Editing a minibinder against a Curvibacter nuclear transport factor 2 family protein

The surface this binder covers runs along a strand of the target, across a loop rich in proline and glycine, and over to a patch of aromatic and aliphatic side chains bordered by arginines. The target is a nuclear transport factor 2 family protein from Curvibacter, and the binder is a 63-residue minibinder with two helices. All structures here are computed, and every change in binding is a prediction rather than a measurement.

Target sequence: MHQFAFKQKVMMKALVSYTPFSLKSTRAALTALAVTTLALAGCASQPKLTPEEIVKQRADERWQLLVKGDLEKAYAMLTEGYRKITPYDTYRSRIANGLWIKGEAVEVSCEPEKCEARVHLESKPPLGGRFGGNIDTYFNETWLLEDGQWRIFVQK

Starting binder: NDSDSSKDEAAFQYQDEMLPRFIKAVIEIIDKDGGPSSLDEIIDVFKEFIDELQIFPDIIKFI

This is the structural model for those sequences.
Amino acid sequence: MHQFAFKQKVMMKALVSYTPFSLKSTRAALTALAVTTLALAGCASQPKLTPEEIVKQRADERWQLLVKGDLEKAYAMLTEGYRKITPYDTYRSRIANGLWIKGEAVEVSCEPEKCEARVHLESKPPLGGRFGGNIDTYFNETWLLEDGQWRIFVQK
Amino acid sequence: NDSDSSKDEAAFQYQDEMLPRFIKAVIEIIDKDGGPSSLDEIIDVFKEFIDELQIFPDIIKFI
């Protein structure tokens, strides 16, 4: 209450200092500007995701799926060309499930229809135990834009 | 291509991490047995190390 009344007094003093006509326009403009700014900031504060941000989200989601073994959903993220040639059962038999601890896209760089995602992968040694714990590696993934959806390109 | 060469780079990263672990495993065999009578065990550890270096690049190609 007192802060609201104080703010009105300050605006009233400024209005007297400048002109009555400017004051009316300023009040209406400030109220309309505040509402317009909130509406524009609401619209503009919801910026469209960049291709880099979209592909980072998709790559991170794919690695979460690979880690938990949801291979049907991971398979759906592959390019159509891969899926036409490689049935799901063949894809499933190729994936080394159980070795992946965590995967994350740490950098993504995009051209209009192609992105390269640099992935940090934490994995188990395939033969296990004698050579100790997890291994950290980095490599790139290629993502292609297909009919408005980003799909990962994997060579057969 | 950048994706293919980066997977070769990941294979080298894997080798670089695994080499010290192999050396440690060999030293532990020597310290346990006190010398060259452990040669067969060292050979087995070396074969496993080579297999690890071959298997990892192959599986990473499919992801």
């Amino acid at each position: 209450m007192h802060q609201f009344a104080f703010k009105q007094k300050v605006m009233m003093k400024a209005l007297v200092s400048y002109t009555p006509f400017s004051l009316k326009s300023t009040r209406a403009a400030l109220t309309a500007l505040a509402v317009t700014t909130l509406a524009l900031a609401g619209c503009a504060s919801q910026p469209k995701l960049t291709p880099e941000e979209i592909v980072k989200q998709r790559a991170d989601e794919r690695w979460q799926l690979l880690v938990k073994g949801d291979l049907e959903k991971a398979y759906a993220m592959l390019t159509e060309g891969y899926r036409k040639i490689t049935p799901y059962d063949t894809y499933r038999s190729r994936i080394a499930n159980g070795l992946w601890i965590k995967g994350e896209a740490v950098e993504v760089s995009c051209e209009p229809e192609k992105c390269e995602a640099r992935v940090h992968l934490e994995s188990k040694p395939p033969l296990g135990g004698r050579f100790g714990g997890n291994i950290d590696t980095y490599f790139n993934e290629t993502w292609l834009l297909e009919d408005g959806q980003w799909r990962i390109f994997v060579q057969k | 291509n950048d994706s293919d060469s980066s997977k070769d780079e990941a294979a080298f990263q894997y080798q670089d991490e695994m080499l010290p672990r192999f050396i440690k495993a060999v030293i532990e065999i020597i310290d346990k047995d006190g010398g060259p009578s452990s040669l067969d065990e060292i050979i087995d550890v070396f074969k496993e190390f080579i297999d690890e270096l071959q298997i990892f690049p192959d599986i990473i190609k499919f992801i």

The binder's first helix follows the target strand around I135 to N140. Its second helix crosses the target loop from P125 to F131 and ends near W63 and W100. Each variant makes one edit to the running best, which at first is the starting design, and is compared with it.

The first edit is Y14F, in the first helix, where the binder's tyrosine rests against the target's I135. The variant outperforms the starting design in silico and becomes the running best. F14 keeps the contact with I135 and adds the target's P126. The edit removes only a hydroxyl, which had no hydrogen bond to the target, so a plain ring probably sits more comfortably between these two nonpolar side chains.

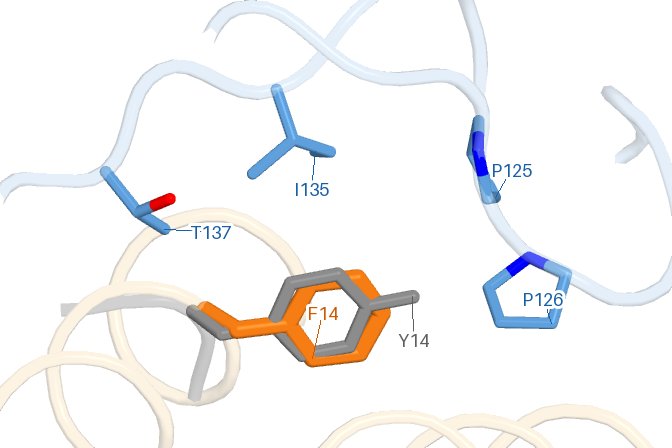
Y14F beside the target's P126 and I135, with the old side chain in gray, the new one in orange and target residues in blue. Only one of the repeated predictions is pictured each time, with dashes for its possible hydrogen bonds; a bond that most other predictions lack is treated as absent in the text.

Near the start of that helix, S3Q replaces a serine that hydrogen bonds to the backbone of the target's N140. The variant ranks about level with the running best and is not kept. Glutamine bonds to the backbone of the target's F153 instead, while the binder's Q13 loses its packing against Y138. Trading one backbone partner for another may simply be an even exchange.

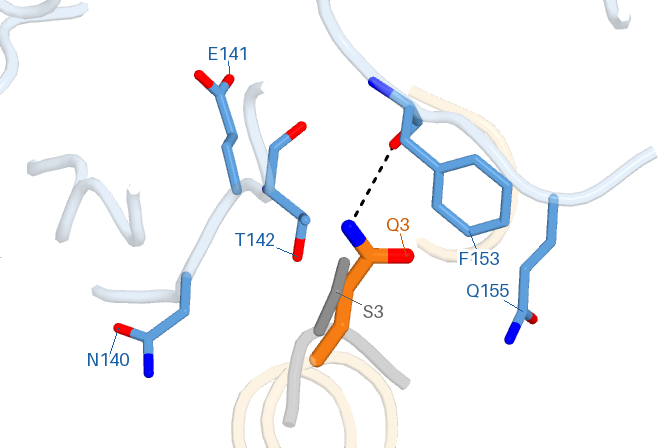
S3Q with the target's N140, F153 and nearby residues.

In the second helix, D51I changes an aspartate that only grazes the target's L127. Predicted binding hardly moves, so D51 stays. The isoleucine does settle against L127, a sensible nonpolar pairing, but the contact may be too peripheral to matter.

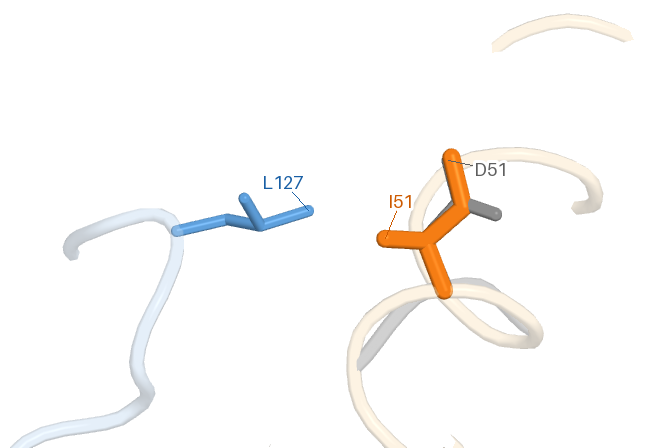
D51I next to the target's L127.

E17Q returns to the first helix. The binder's glutamate lies against the target's I135 and hydrogen bonds to the backbone of D136, which also puts it close to that aspartate's negative charge. This variant is predicted to bind better, and it becomes the running best, now carrying both Y14F and E17Q. Glutamine preserves the packing and the hydrogen bond. With nearly the same shape and no charge, it most likely helps by removing the repulsion from D136.

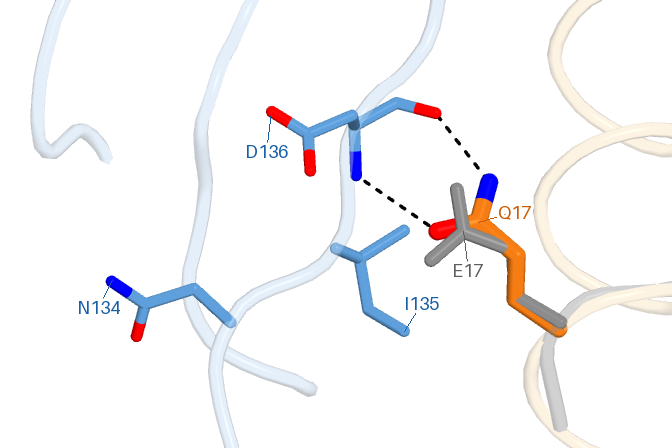
E17Q alongside the target's N134, I135 and D136.

E48Y alters a glutamate in the second helix that contacts the target's R130 and F131 and forms a salt bridge with the arginine. The variant scores far below the running best and is dropped. The tyrosine leaves both partners and lies against P126 and L127. Other contacts shift too: the binder's F14 loses P126, M18 moves from P125 to P126, R21 gains G132, and S3 loses its bond to N140. This spread suggests that the bulky ring disturbs how the whole binder sits against the loop.

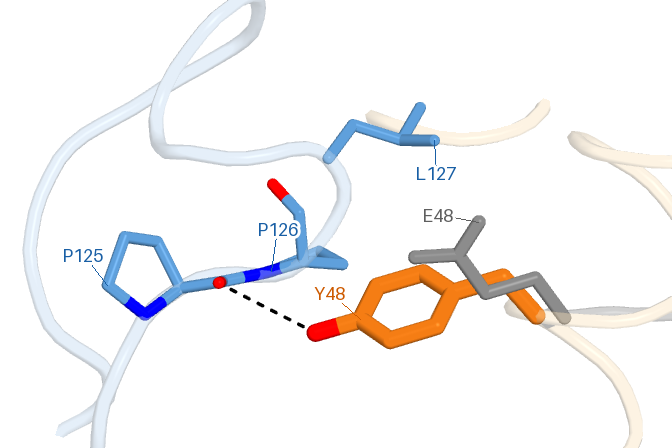
E48Y near the target's P125, P126 and L127, with the previous binder superimposed on the variant's pose.

Next comes S6W, in the first helix. The serine nestles against the target's F139 and N140 and hydrogen bonds to the backbone of N140. The result ranks much lower, and S6 is retained. Tryptophan still touches F139 but loses N140 altogether. The binder's K7 and A10 also come away from F139, and S3 no longer bonds to N140. There seems to be too little room for so large a side chain, which probably pries this end of the helix off the strand.

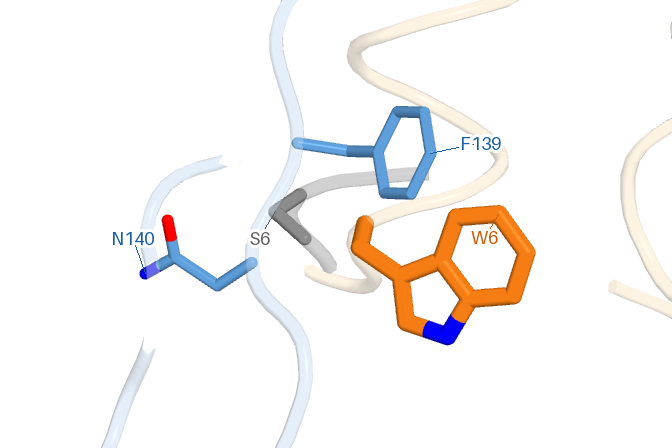
S6W against the target's F139 and N140.

D44S edits a second-helix aspartate with no consistent target contact. The variant scores about the same as the running best, which stays in place. Serine just brushes the target's R130, apparently too lightly to count.

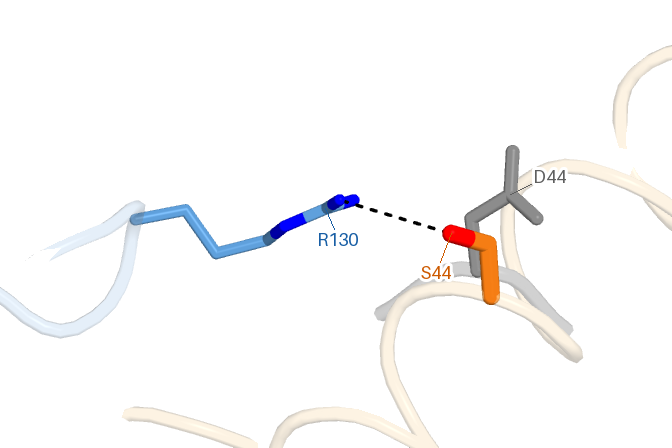
D44S near the target's R130.

A25I enlarges a first-helix alanine that also has no regular partner on the target. In silico it is a tie, and the edit is left behind. Isoleucine reaches the target's R130 and F131, and the binder's E41 gains a salt bridge with R130. The contacts do not explain why these additions bring no benefit.

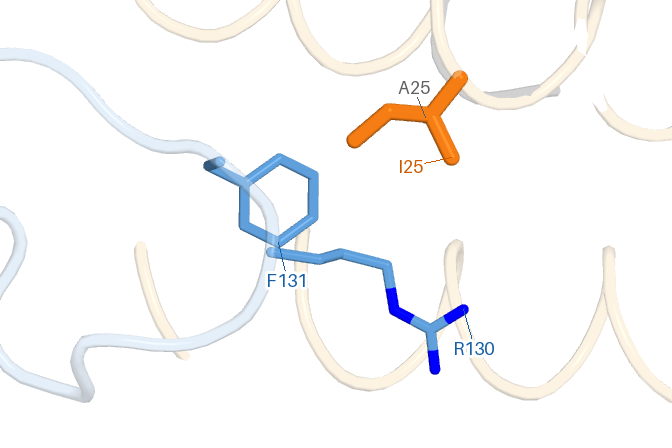
A25I with the target's R130 and F131.

S3Q is now tried on the design that includes E17Q, again replacing the serine bonded to the target's N140 backbone. It ranks neither higher nor lower and is set aside. Glutamine once more finds the backbone of F153, and this time the binder's R21 picks up a contact with I135. Both backgrounds suggest that either polar side chain serves here.

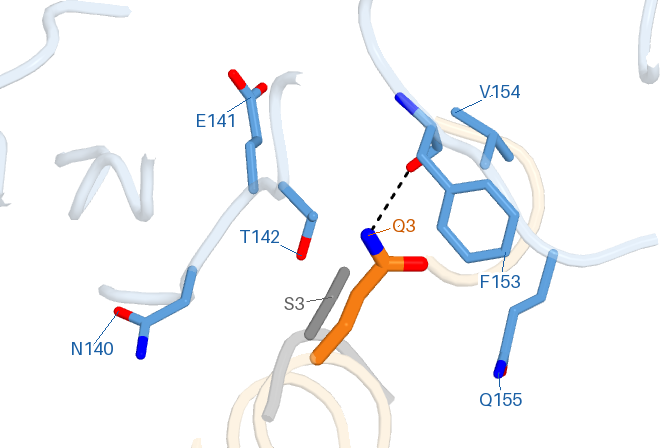
S3Q among the target's N140, F153 and Q155.

At the binder's N-terminus, N1S shortens an asparagine that makes only a glancing contact with the target's Q155. Predicted binding is essentially unchanged, and N1 remains. The serine has no lasting target contact, so the original touch probably contributed little.

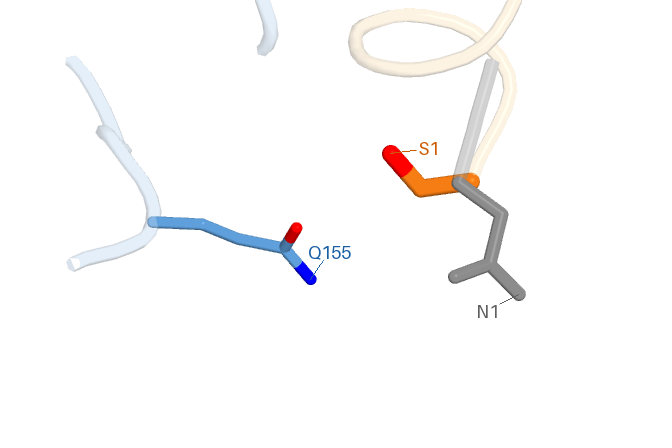
N1S near the target's Q155.

At the far end of the second helix, F62L replaces a phenylalanine that leans on the target's R94. The variant ranks alongside the running best without displacing it. Leucine leans on R94 as well, suggesting that an aromatic ring is not required there.

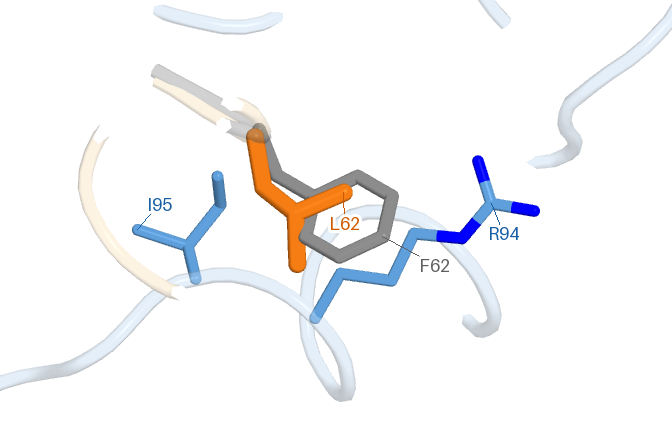
F62L beside the target's R94 and I95.

I63Y changes the binder's C-terminal residue. The isoleucine sits among the target's W63, I95, W100 and F139, and its backbone hydrogen bonds to R62. The variant scores on a par with the running best, so I63 stays. Tyrosine holds on to R62, W63 and F139 but exchanges I95 and W100 for L66, E141 and I152. It adds a side-chain hydrogen bond to E141 and a backbone one to the target's Y91, while the binder's S3 loses its bond to N140. The gains and losses may cancel in a patch that can house either side chain.

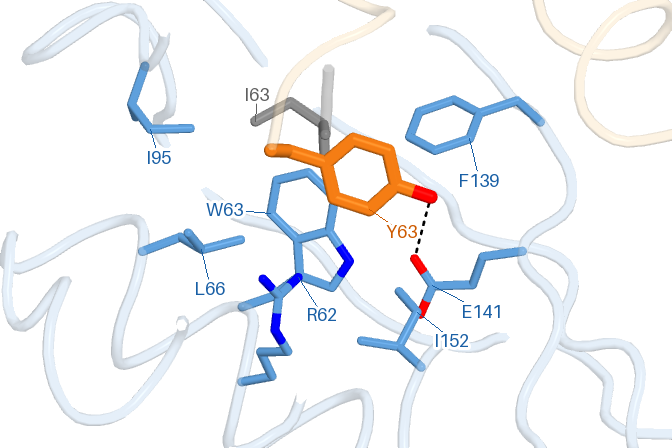
I63Y among the target's R62, W63, L66, I95, F139, E141 and I152.

I55L swaps isomers in the second helix, where isoleucine covers the target's P126 and L127. There is no clear change in predicted binding, and the edit is not adopted. Leucine covers the same pair, and the binder's I59 shifts from A96 to L99. Similar nonpolar bulk seems to do the job with either branching pattern.

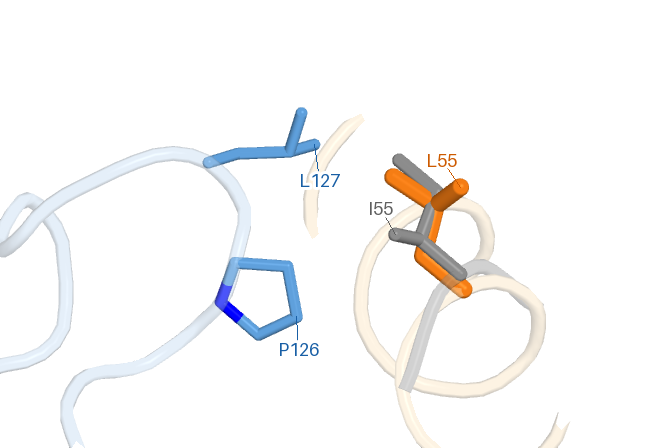
I55L against the target's P126 and L127.

E48Q removes the charge from the glutamate that touches the target's F131 and pairs with R130. This variant holds even in silico, leaving the running best as it is. Glutamine keeps only F131. Since the salt bridge disappears at no evident cost, its loss alone is unlikely to explain the large drop with tyrosine.

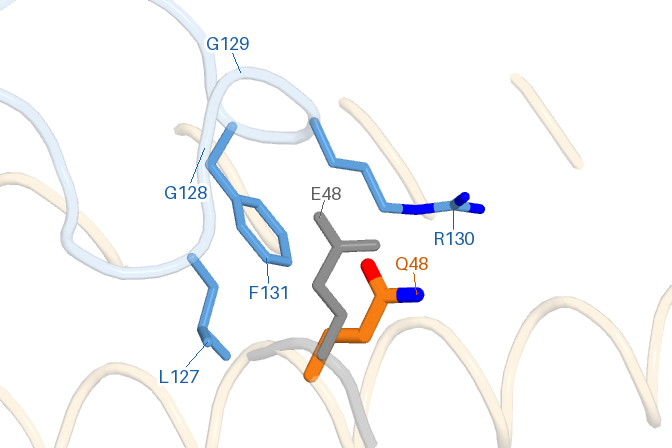
E48Q beside the target loop from L127 to F131.

F62Q puts a polar side chain in place of the ring resting on the target's R94. The variant ranks about the same, and F62 is kept. Glutamine only skims R94, I95 and V154. Together with the leucine variant, this suggests that the binder depends little on packing at this position.

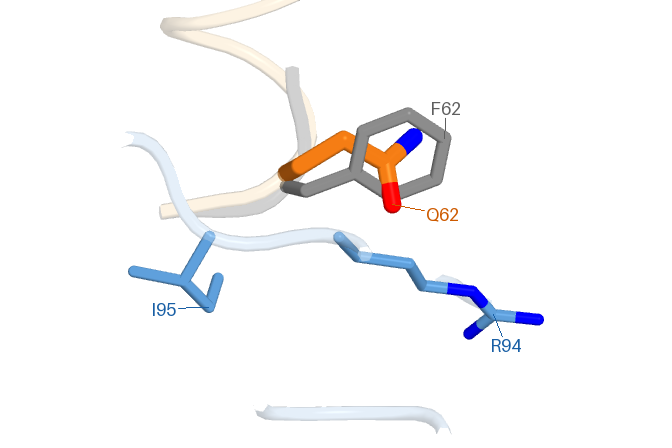
F62Q with the target's R94 and I95.

E48L makes the binder's position 48 nonpolar, replacing the glutamate that meets the target's R130 and F131. Its predicted binding matches that of the running best, so the glutamate stays. Leucine contacts both residues and L127, with no salt bridge, while the binder's V45 loses R130 and E52 loses P126. Glutamate, glutamine and leucine all stay with F131, whereas tyrosine leaves it, so fit probably matters more here than charge.

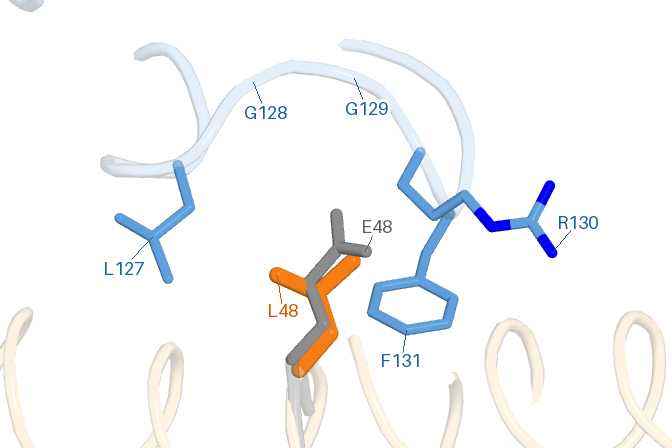
E48L along the target loop from L127 to F131.

Early in the first helix, D4I replaces an aspartate that, in the running best, hardly reaches the target's Q155. The variant scores level and is not carried forward. Isoleucine makes fuller contact with Q155, while the binder's S3 loses its bond to N140. Either the two changes offset each other or neither matters much.

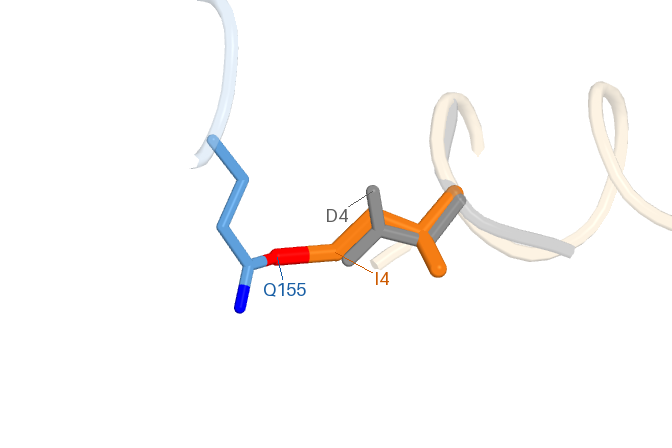
D4I next to the target's Q155.

The best design overall carries Y14F and E17Q. It ranks higher than the starting design, and its interface is predicted with confidence.

Final binder: NDSDSSKDEAAFQFQDQMLPRFIKAVIEIIDKDGGPSSLDEIIDVFKEFIDELQIFPDIIKFI

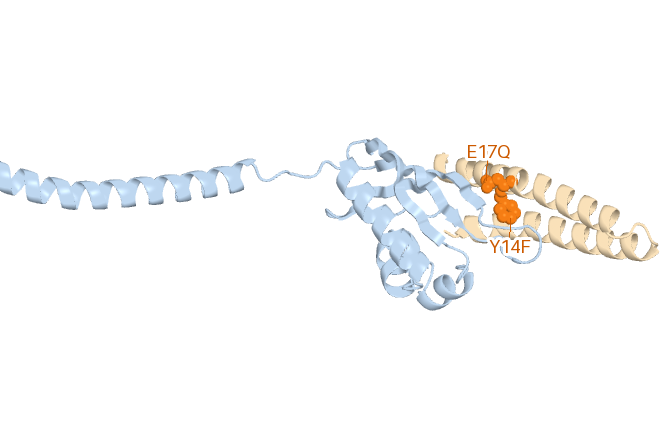
The final complex, with the target in pale blue, the binder in pale orange and the side chains that differ from the start as orange spheres.

Along the target strand, the predictions favor a close fit and careful matching of polarity. That means a nonpolar ring at binder position 14, between P126 and I135, and a neutral hydrogen-bonding side chain at 17, beside D136. Position 6 appears to need something small, like the serine that reaches the N140 backbone.

In the modelled complex, the target's F131 is surrounded by the binder's M18, R21, F22, V45, F49 and E52, with R21 and E52 also bonding to the loop's backbone. These six were never edited, so their importance is inferred from contacts alone. Medium-sized side chains, charged or not, suit binder position 48. Either aliphatic isomer suits 55, and isoleucine or tyrosine can fill the patch by the target's W63 from position 63.

The predictions argue against a negative charge beside the target's D136 and against bulky aromatics at binder positions 6 and 48. They show little preference among the side chains tried at binder positions 1, 3, 4, 25, 44, 51 and 62, even where an edit adds contacts.